# Mutating a nanobody against Tctex-type 1

The target was the dynein light chain tctex-type 1 protein from Tetrahymena thermophila.

Target sequence: MGDTDKEYISEEVQKAIDDSVKQVFGIKDDSSQVTITYNKDKVNLWTQQIIDYTIRGLNKLGKHFKYCVTAILQQTNHAGISVQITAYQDTNTDGSLIQCYEINDIYAIVSVFAMAV

Starting nanobody, numbered sequentially along the chain: QVQLQESGGGLVQAGGSLRLSCAASEHISSIRNVGWFRQAPGKEREFVAAIIKFINKTYYADSVKGRFTISRDNAKRTQYLQMSSLKPEDTAVYYCAAQRRASFSLSEEYIDYWGQGTQVTVSS

This is the structural model for those sequences.
């Protein structure tokens, strides 16, 4: 294991989240649109799937981090939302990322906090 | 705070070319969409071109397709608008724009960061 195995790289985390959201909603590259809309009967499953796929994707990086992943799915209503993340952490080694997605009437907010171990 | 700075504007003859650059003041991994808008005197600001990272797609306004090319150099935190076959109708102030939200398009309502604008004037 080299020194880069402990390095937080936000682009890797962003890709893991992107891939998870795409997989859950069936989004392909070069898509101009998708048909998925907010569905109260599916939103809990989608939220769990996004978290699970994100954690699996992060673990495949083979790095020495513990991860905390959260997801919020909301039907868009123009009301606004603010989401922030912080922790008592080592800013030299740890990292975090919040990604916002607008997919038709679904607003998805996925966060990752990575603590080096 | 991200700040966007345009450069490369100026006066050019019809049929000529210009390359606009837009540099970001810092690395921001949360920027998802980048693009260009323009505003001619007495007109509303209009979309020109965008890169939509989430779906790896580029878009162009119909009026500039085949003549303009948008690109991005992530290492330099810079995006470019290569303009060719310029027409007097392309005369406008050009604004670079960046959006943090992942989406299928670059929407003016959701732009988080704007540049100050650079003047492009195309003479006949």
């Amino acid at each position: 294991m080299g020194d880069t195995d402990k390095e937080y790289i936000s682009e890797e985390v962003q890709k893991a989240i992107d891939d998870s959201v795409k997989q859950v909603f069936g989004i392909k590259d070069d898509s101009s649109q998708v048909t998925i809309t907010y569905n109260k009967d599916k939103v809990n499953l989608w939220t769990q799937q996004i978290i699970d796929y994100t954690i699996r994707g992060l673990n495949k990086l083979g790095k020495h981090f513990k991860y905390c992943v959260t997801a919020i799915l909301q039907q868009t209503n123009h009301a606004g939302i603010s989401v922030q993340i912080t922790a008592y952490q080592d800013t030299n080694t740890d990292g975090s990322l919040i990604q916002c997605y607008e997919i038709n009437d679904i607003y998805a907010i996925v966060s990752v906090f990575a603590m080096a171990v | 705070q991200v700040q966007l700075q345009e450069s490369g504007g100026g006066l050019v003859q019809a049929g000529g070319s210009l390359r606009l650059s837009c540099a970001a003041s810092e690395h921001i991994s949360s920027i998802r969409n980048v693009g260009w808008f323009r505003q001619a005197p007495g007109k509303e600001r209009e979309f020109v071109a965008a890169i939509i990272k989430f779906i790896n797609k580029t878009y162009y306004a119909d009026s500039v397709k085949g003549r303009f090319t948008i690109s991005r150099d992530n290492a330099k935190r810079t995006q470019y608008l290569q303009m060719s076959s310029l027409k007097p109708e392309d005369t406008a102030v050009y604004y670079c724009a960046a959006q943090r939200r992942a989406s299928f398009s670059l929407s003016e309502e959701y732009i988080d960061y704007w540049g100050q604008g650079t003047q492009v004037t195309v003479s006949s």

All structures and binding outcomes here were computed, and none was checked by experiment.

Round 1. On the matter of R32L and F104Y, predicted binding suffered badly. In the starting design, the first incumbent, R32 in CDR1 formed a salt bridge with the target's D18 and contacted its Q14 and Q99. F104 in CDR3 rested against the target's I27, S32, V34 and I103. Leucine removed the charge and tyrosine brought a hydroxyl to a mostly greasy patch. Either could have hurt, but the mutant had no reliable pose to inspect.

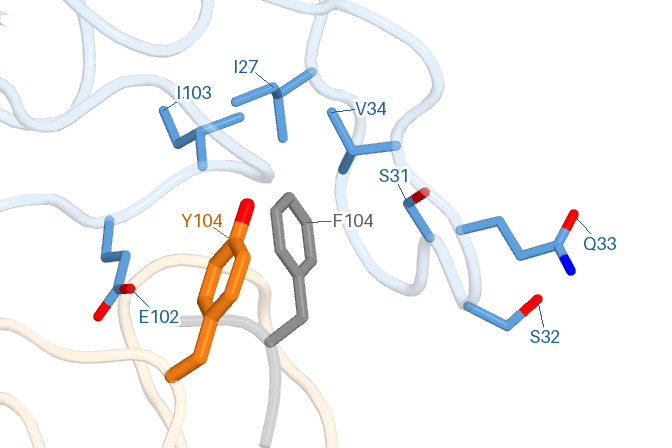
F104Y beside the target's I27, V34 and I103, with the old side chain gray, the new one orange and target residues blue. Each close-up shows one of several predicted models, with close polar atoms joined by dashes; only those that persist from model to model count as bonds in the text.

Round 2. If I had to sum up the prediction for R32M, I55H and R101W in a word, it would be worse, and by a lot. The arginines had paired with the target's D18 and E102, which neither replacement could do. I55 in CDR2 had made a backbone hydrogen bond with the target's D30. The model could not place this mutant confidently, so the incumbent stayed.

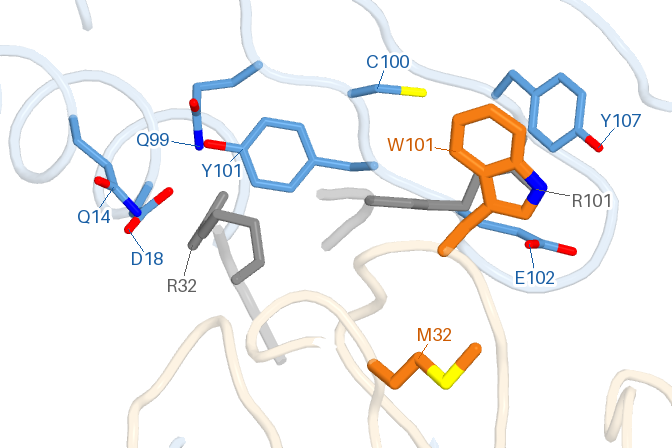
R101W and R32M with the target's D18, Q99, E102 and Y107.

Round 3. S29E with A102W was predicted to be strongly unfavorable for binding. S29 in CDR1 had hydrogen-bonded to the target's S10 and Q14. A102 in CDR3 had lain against the target's Y101, pairing backbone to backbone with C100 and E102 of the same strand. Tryptophan may have been too bulky for such a close approach, though no trustworthy pose emerged to show it.

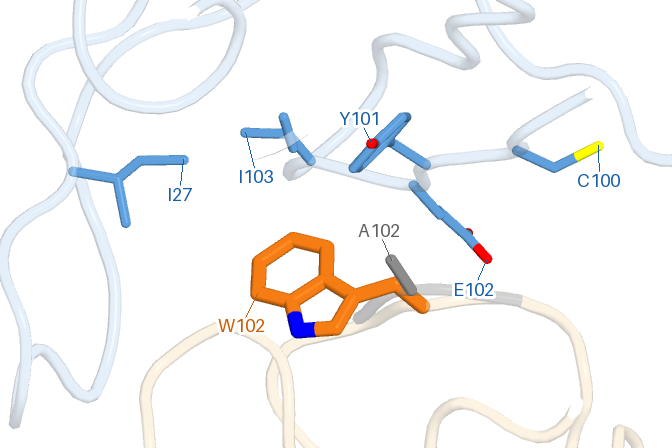
A102W with the target's C100, Y101, E102 and I103.

Round 4. The binder was changed by S29F and S103L. What followed for predicted binding was severe impairment. Phenylalanine had no hydroxyl to take over S29's hydrogen bond to the target's S10, while S103 in CDR3 had only grazed the target's E102. Hydrophobic groups may have suited these polar surroundings poorly, but the pose was too uncertain to tell.

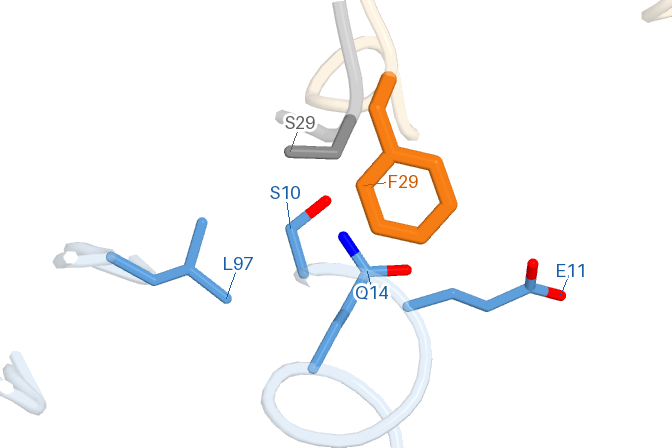
S29F with the target's S10, E11, Q14 and L97.

Round 5. As for R32D and Y110L, predicted binding suffered. D32 hydrogen-bonded to the target's Q14 and Q99, but it put a negative charge beside the target's D18, where arginine had offered a positive one. The binder's S29 also lost its backbone bond to that Q14. Position 110 in CDR3 only brushed the target before and after, so repulsion seemed the likelier cause.

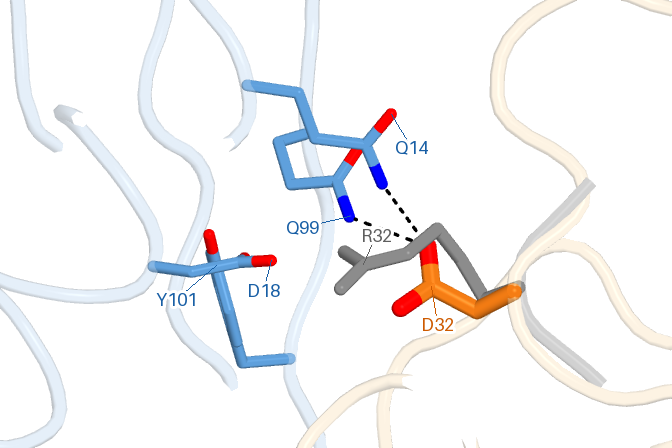
R32D with the target's Q14, D18, Q99 and Y101.

Round 6. Summed up in a word, the prediction for A102T and F104Y was worse. T102 kept alanine's backbone pairing and its contact with the target's Y101. Y104 still lay against the target's I27, V34 and I103, though no longer S32. These small shifts explained little, although burying new hydroxyls without partners could have carried a cost.

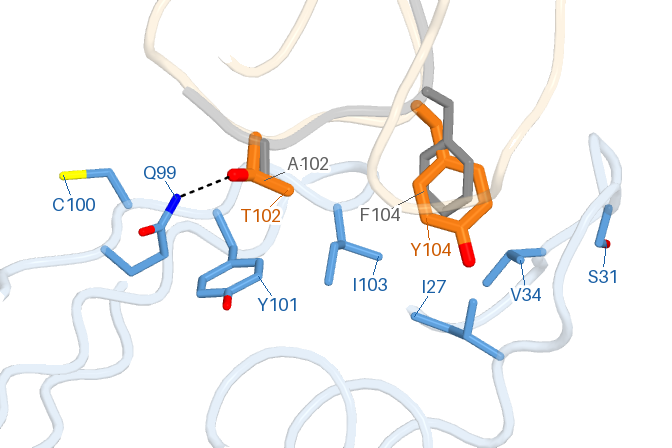
F104Y and A102T with the target's I27, V34, C100, Y101 and I103.

Round 7. S30T with F54I was highly unfavorable for predicted binding. S30 in CDR1 had hardly met the target, whereas F54 in CDR2 had nestled among the target's D18, K22, I27 and Y101, where helix, loop and strand come together. A smaller, branched side chain might not have filled that space, but there was no dependable pose to confirm this.

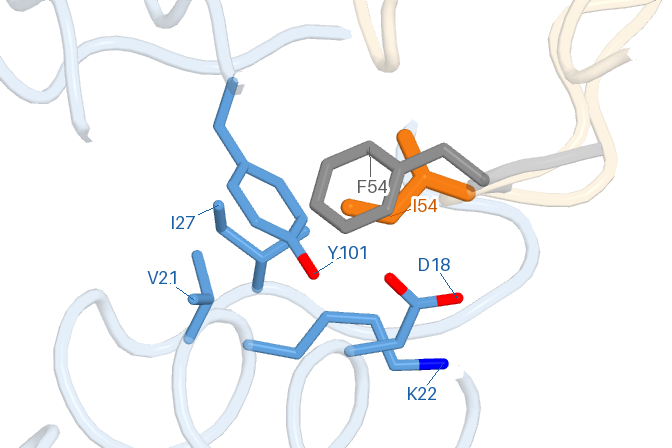
F54I with the target's D18, V21, K22, I27 and Y101.

Round 8. The binder took on F54Y and S103T. What followed was a steep fall in predicted binding, again without a credible pose. S103T was a modest change at a slight contact with the target's E102. Tyrosine kept the ring at 54, so if that position was responsible, its hydroxyl probably fitted poorly near the target's I27 and Y101.

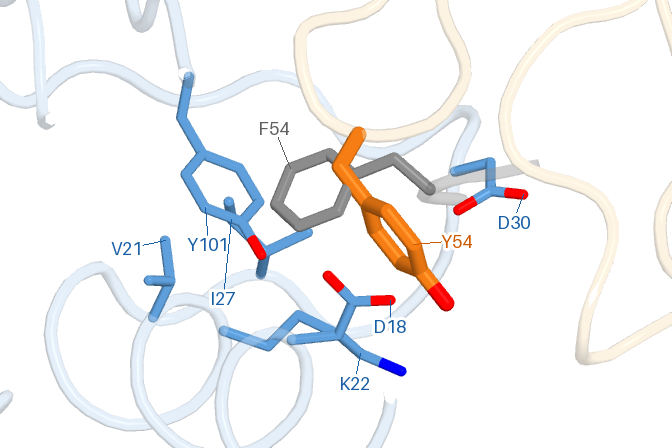
F54Y with the target's D18, V21, K22, I27 and Y101.

Round 9. On the matter of R101I and A102V, predicted binding improved, and this design became the incumbent. I101 gave up arginine's salt bridge to the target's E102 and lay across the target's C100, Y101 and Y107. V102 preserved the backbone pairing, and the binder's Y110 gained a hydrogen bond to the target's E102. Both new side chains are hydrophobic and beta-branched, which favors an extended backbone and plausibly suited pairing with a strand.

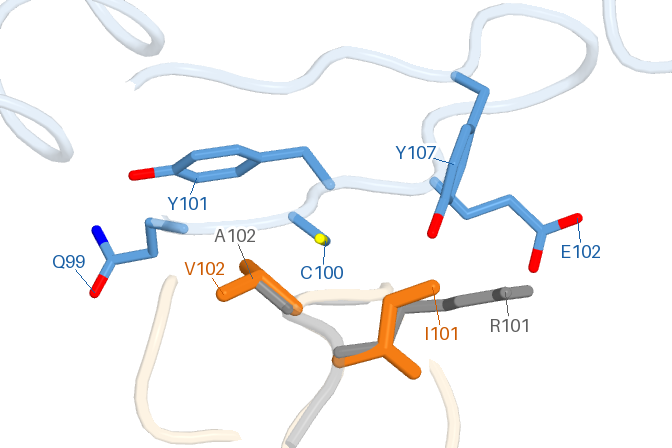
R101I and A102V with the target's C100, Y101, E102 and Y107.

Round 10. My one word for the prediction on S103R, F104L and Y110R would be better, and all were carried forward. R103 turned a glancing contact with the target's E102 into a salt bridge, and R110 replaced tyrosine's hydrogen bond to that glutamate with another. L104 kept the target's V34 but lost I27 and I103. The charge pairing was the most plausible source of the gain, though no mutation was tested alone.

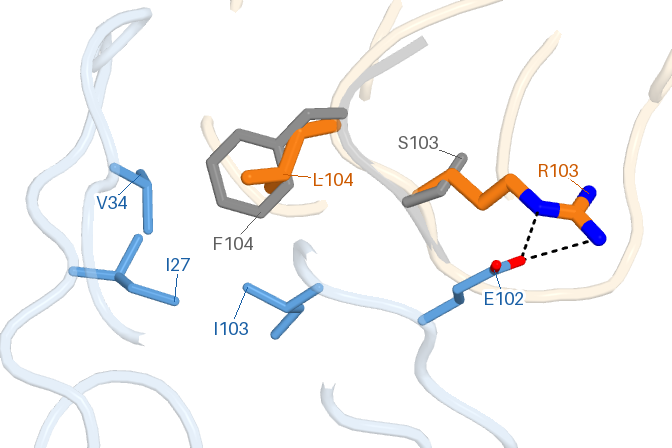
F104L and S103R with the target's I27, V34, E102 and I103.

Round 11. Y59V, V102F and R110Y together were predicted to be very unfavorable for binding. F102 kept the backbone pairing and reached the target's I103, but Y110 lost arginine's salt bridge to the target's E102. V59 in CDR2 gave up a faint touch on the target's S31, and the binder's R32 slipped off the target's Q14. The lost charge, strain from the larger ring, or both may have outweighed the added packing.

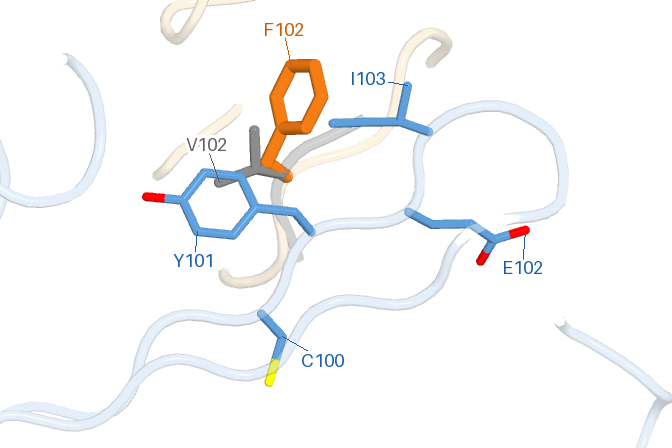
V102F with the target's C100, Y101, E102 and I103.

Round 12. The binder was changed by I28E and F54W. What followed for predicted binding was enhancement, making this the incumbent. Position 28 in CDR1 had no lasting target contact either way. W54 touched the same target residues as phenylalanine had in the previous incumbent: D18, V21, K22, I27, Y101 and I103. Its larger ring may have filled the pocket more snugly. Nearby, the binder's I55 gained packing on the target's K22, and L104 on the target's I27 and I103.

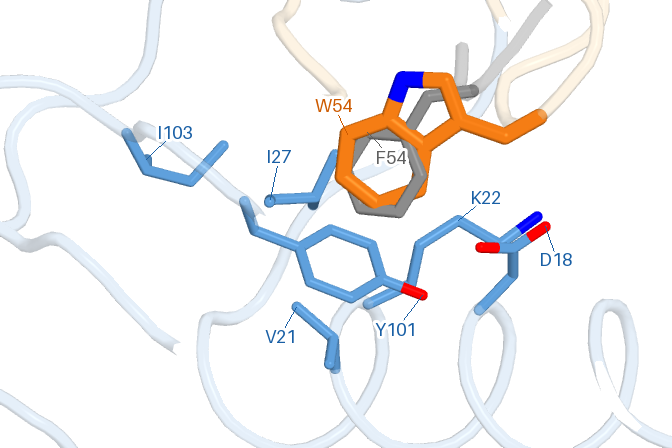
F54W with the target's D18, V21, K22, I27, Y101 and I103.

Round 13. When it came to R32I, I101L and V102L, predicted binding dropped sharply. I32 lost the salt bridge to the target's D18, and L101 lost isoleucine's contacts with the target's Y101 and Y107. L102 stayed paired with the strand and reached the target's Q99, but the binder's I55 lost its backbone bond to the target's D30. Along with charge, side-chain shape seemed to matter, since leucine and isoleucine differ only in branching.

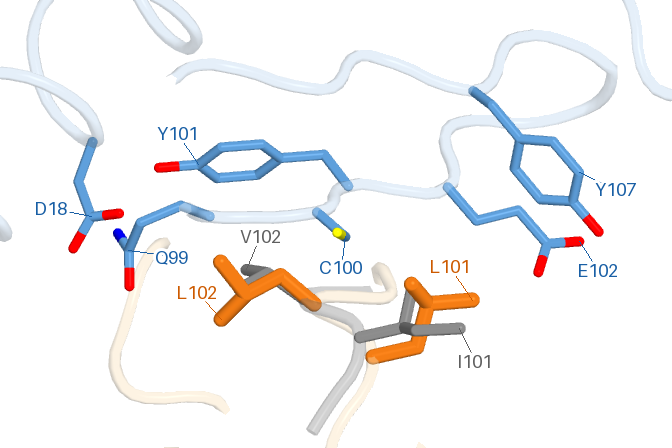
V102L and I101L with the target's Q99, C100, Y101, E102 and Y107.

Round 14. In a word, the prediction for R32L and L104I was worse. L32 made no stable target contact in place of the bridge to D18. I104 held the target's Q33 and V34 but let go of I27 and I103. New contacts elsewhere, including a salt bridge from the binder's K57 to the target's D30, apparently did not compensate.

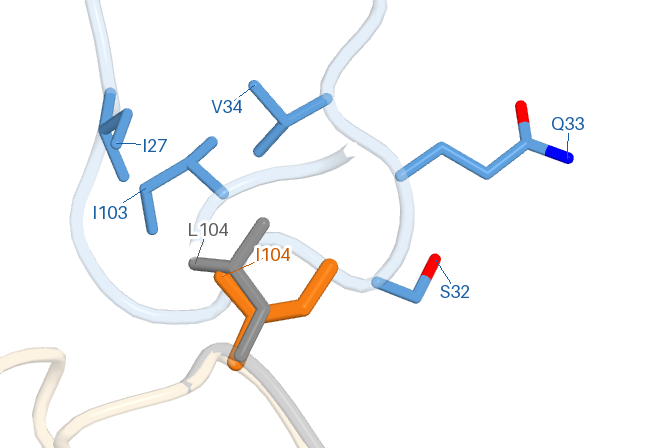
L104I with the target's I27, Q33, V34 and I103.

Round 15. V102H with R110D was deeply unfavorable for predicted binding. H102 retained the strand pairing, adding a hydrogen bond to the backbone of the target's C100 and packing on its Q99. D110, however, abandoned the salt bridge to the target's E102, a charge it would repel, and the binder's L104 came off the target's I27. As in round 11, a larger residue at 102 arrived with the loss of R110, so their effects could not be separated.

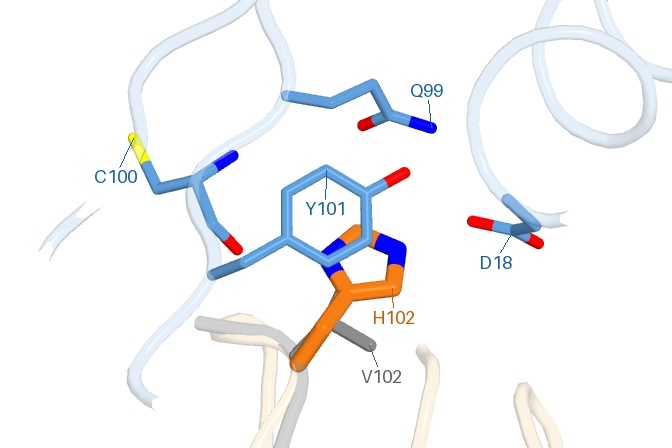
V102H with the target's Q99, C100 and Y101.

Round 16. The binder received W54F and I55T. What followed for predicted binding was impairment. F54 no longer reached the target's V21, and T55 lost both the packing on the target's K22 and the backbone bond to its D30. The binder's N56, K57 and L104 also lost packing against the target's loop. This fitted the idea that W54 and I55 together seated CDR2.

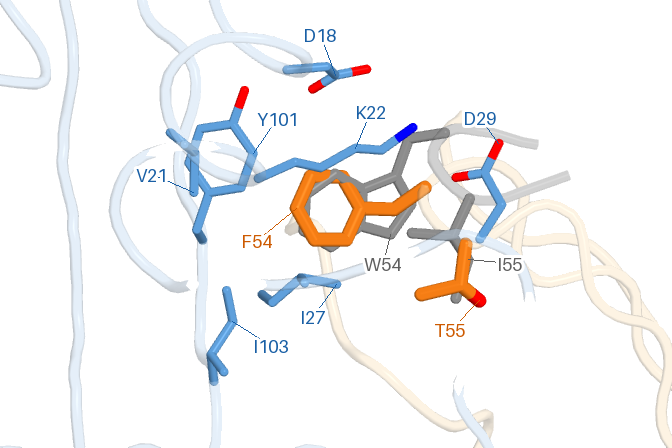
W54F and I55T with the target's V21, K22, I27 and D29.

Round 17. On the matter of S30A and R32I, predicted binding suffered heavily. Neither serine nor alanine at 30 held a target contact, while I32 merely skimmed the target's Q14 and Q99 and could not pair with D18. The binder's I55 and L104 also lost some packing. This pointed most directly to R32's importance, although S30A could have altered the shape of CDR1.

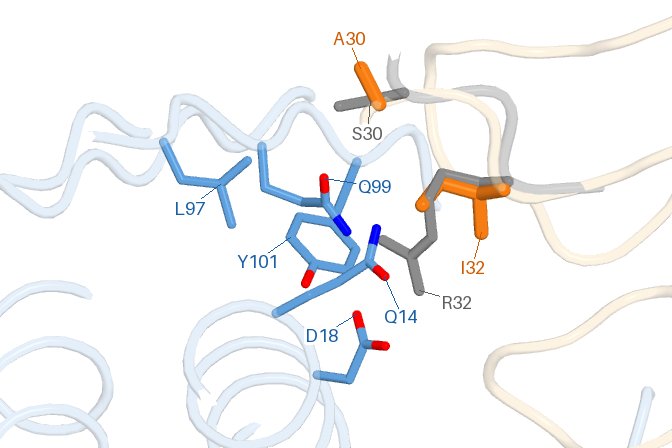
R32I and S30A with the target's Q14, D18 and Q99.

Round 18. If I had to sum up the prediction for R32N, I55N and N56G, it would be much worse. N32 lost the bridge to the target's D18, and although the binder's K53 picked one up, it did not rescue the design. N55 traded contacts with the target's K22 and D30 for ones with D29. G56 lost asparagine's hydrogen bond to that D29, and the binder's K57 came away from the target's D30 and S31, suggesting a loosened CDR2.

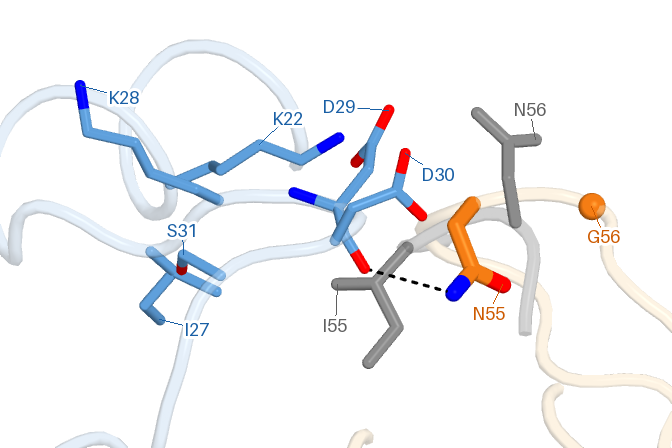
I55N and N56G with the target's K22, D29, D30 and S31.

The best design overall was the round 12 incumbent, carrying I28E, F54W, R101I, A102V, S103R, F104L and Y110R. It was predicted to bind far better than the start, with a confidently modelled interface.

Final sequence: QVQLQESGGGLVQAGGSLRLSCAASEHESSIRNVGWFRQAPGKEREFVAAIIKWINKTYYADSVKGRFTISRDNAKRTQYLQMSSLKPEDTAVYYCAAQRIVRLSLSEERIDYWGQGTQVTVSS

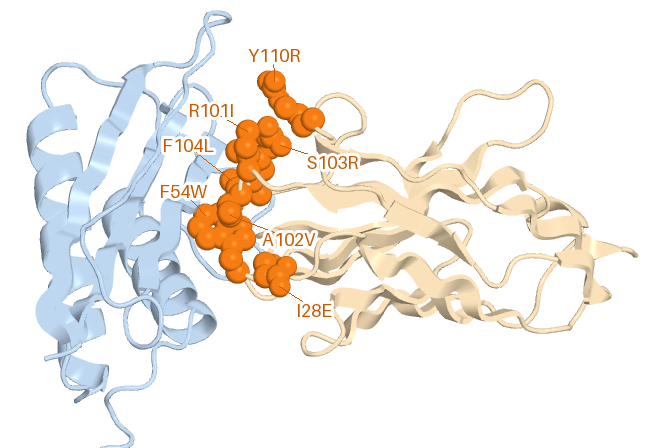
The whole final complex, with the target pale blue, the binder pale orange and side chains that differ from the start shown as orange spheres.

The predictions favored a hydrophobic center flanked by positive charges. In CDR2, that meant a large aromatic at 54, preferably tryptophan, in the pocket around the target's V21, K22, I27, Y101 and I103, with I55, N56 and K57 holding the target's loop from D29 to S31. In CDR3, they favored isoleucine at 101 against the target's Y101 and Y107, a compact valine at 102 pairing with the target's strand, and leucine at 104 against the target's I27, V34 and I103. Arginines suited the target's acids, with R32 facing D18, and R103 and R110 facing E102.

The predictions disfavored every design that replaced R32, as well as those with acids at 32 or 110, large or polar residues at 102, isoleucine or tyrosine at 54, tyrosine at 104, or polar replacements for I55. Because mutations always came in groups, these preferences are inferences, best supported where they recurred, as at R32.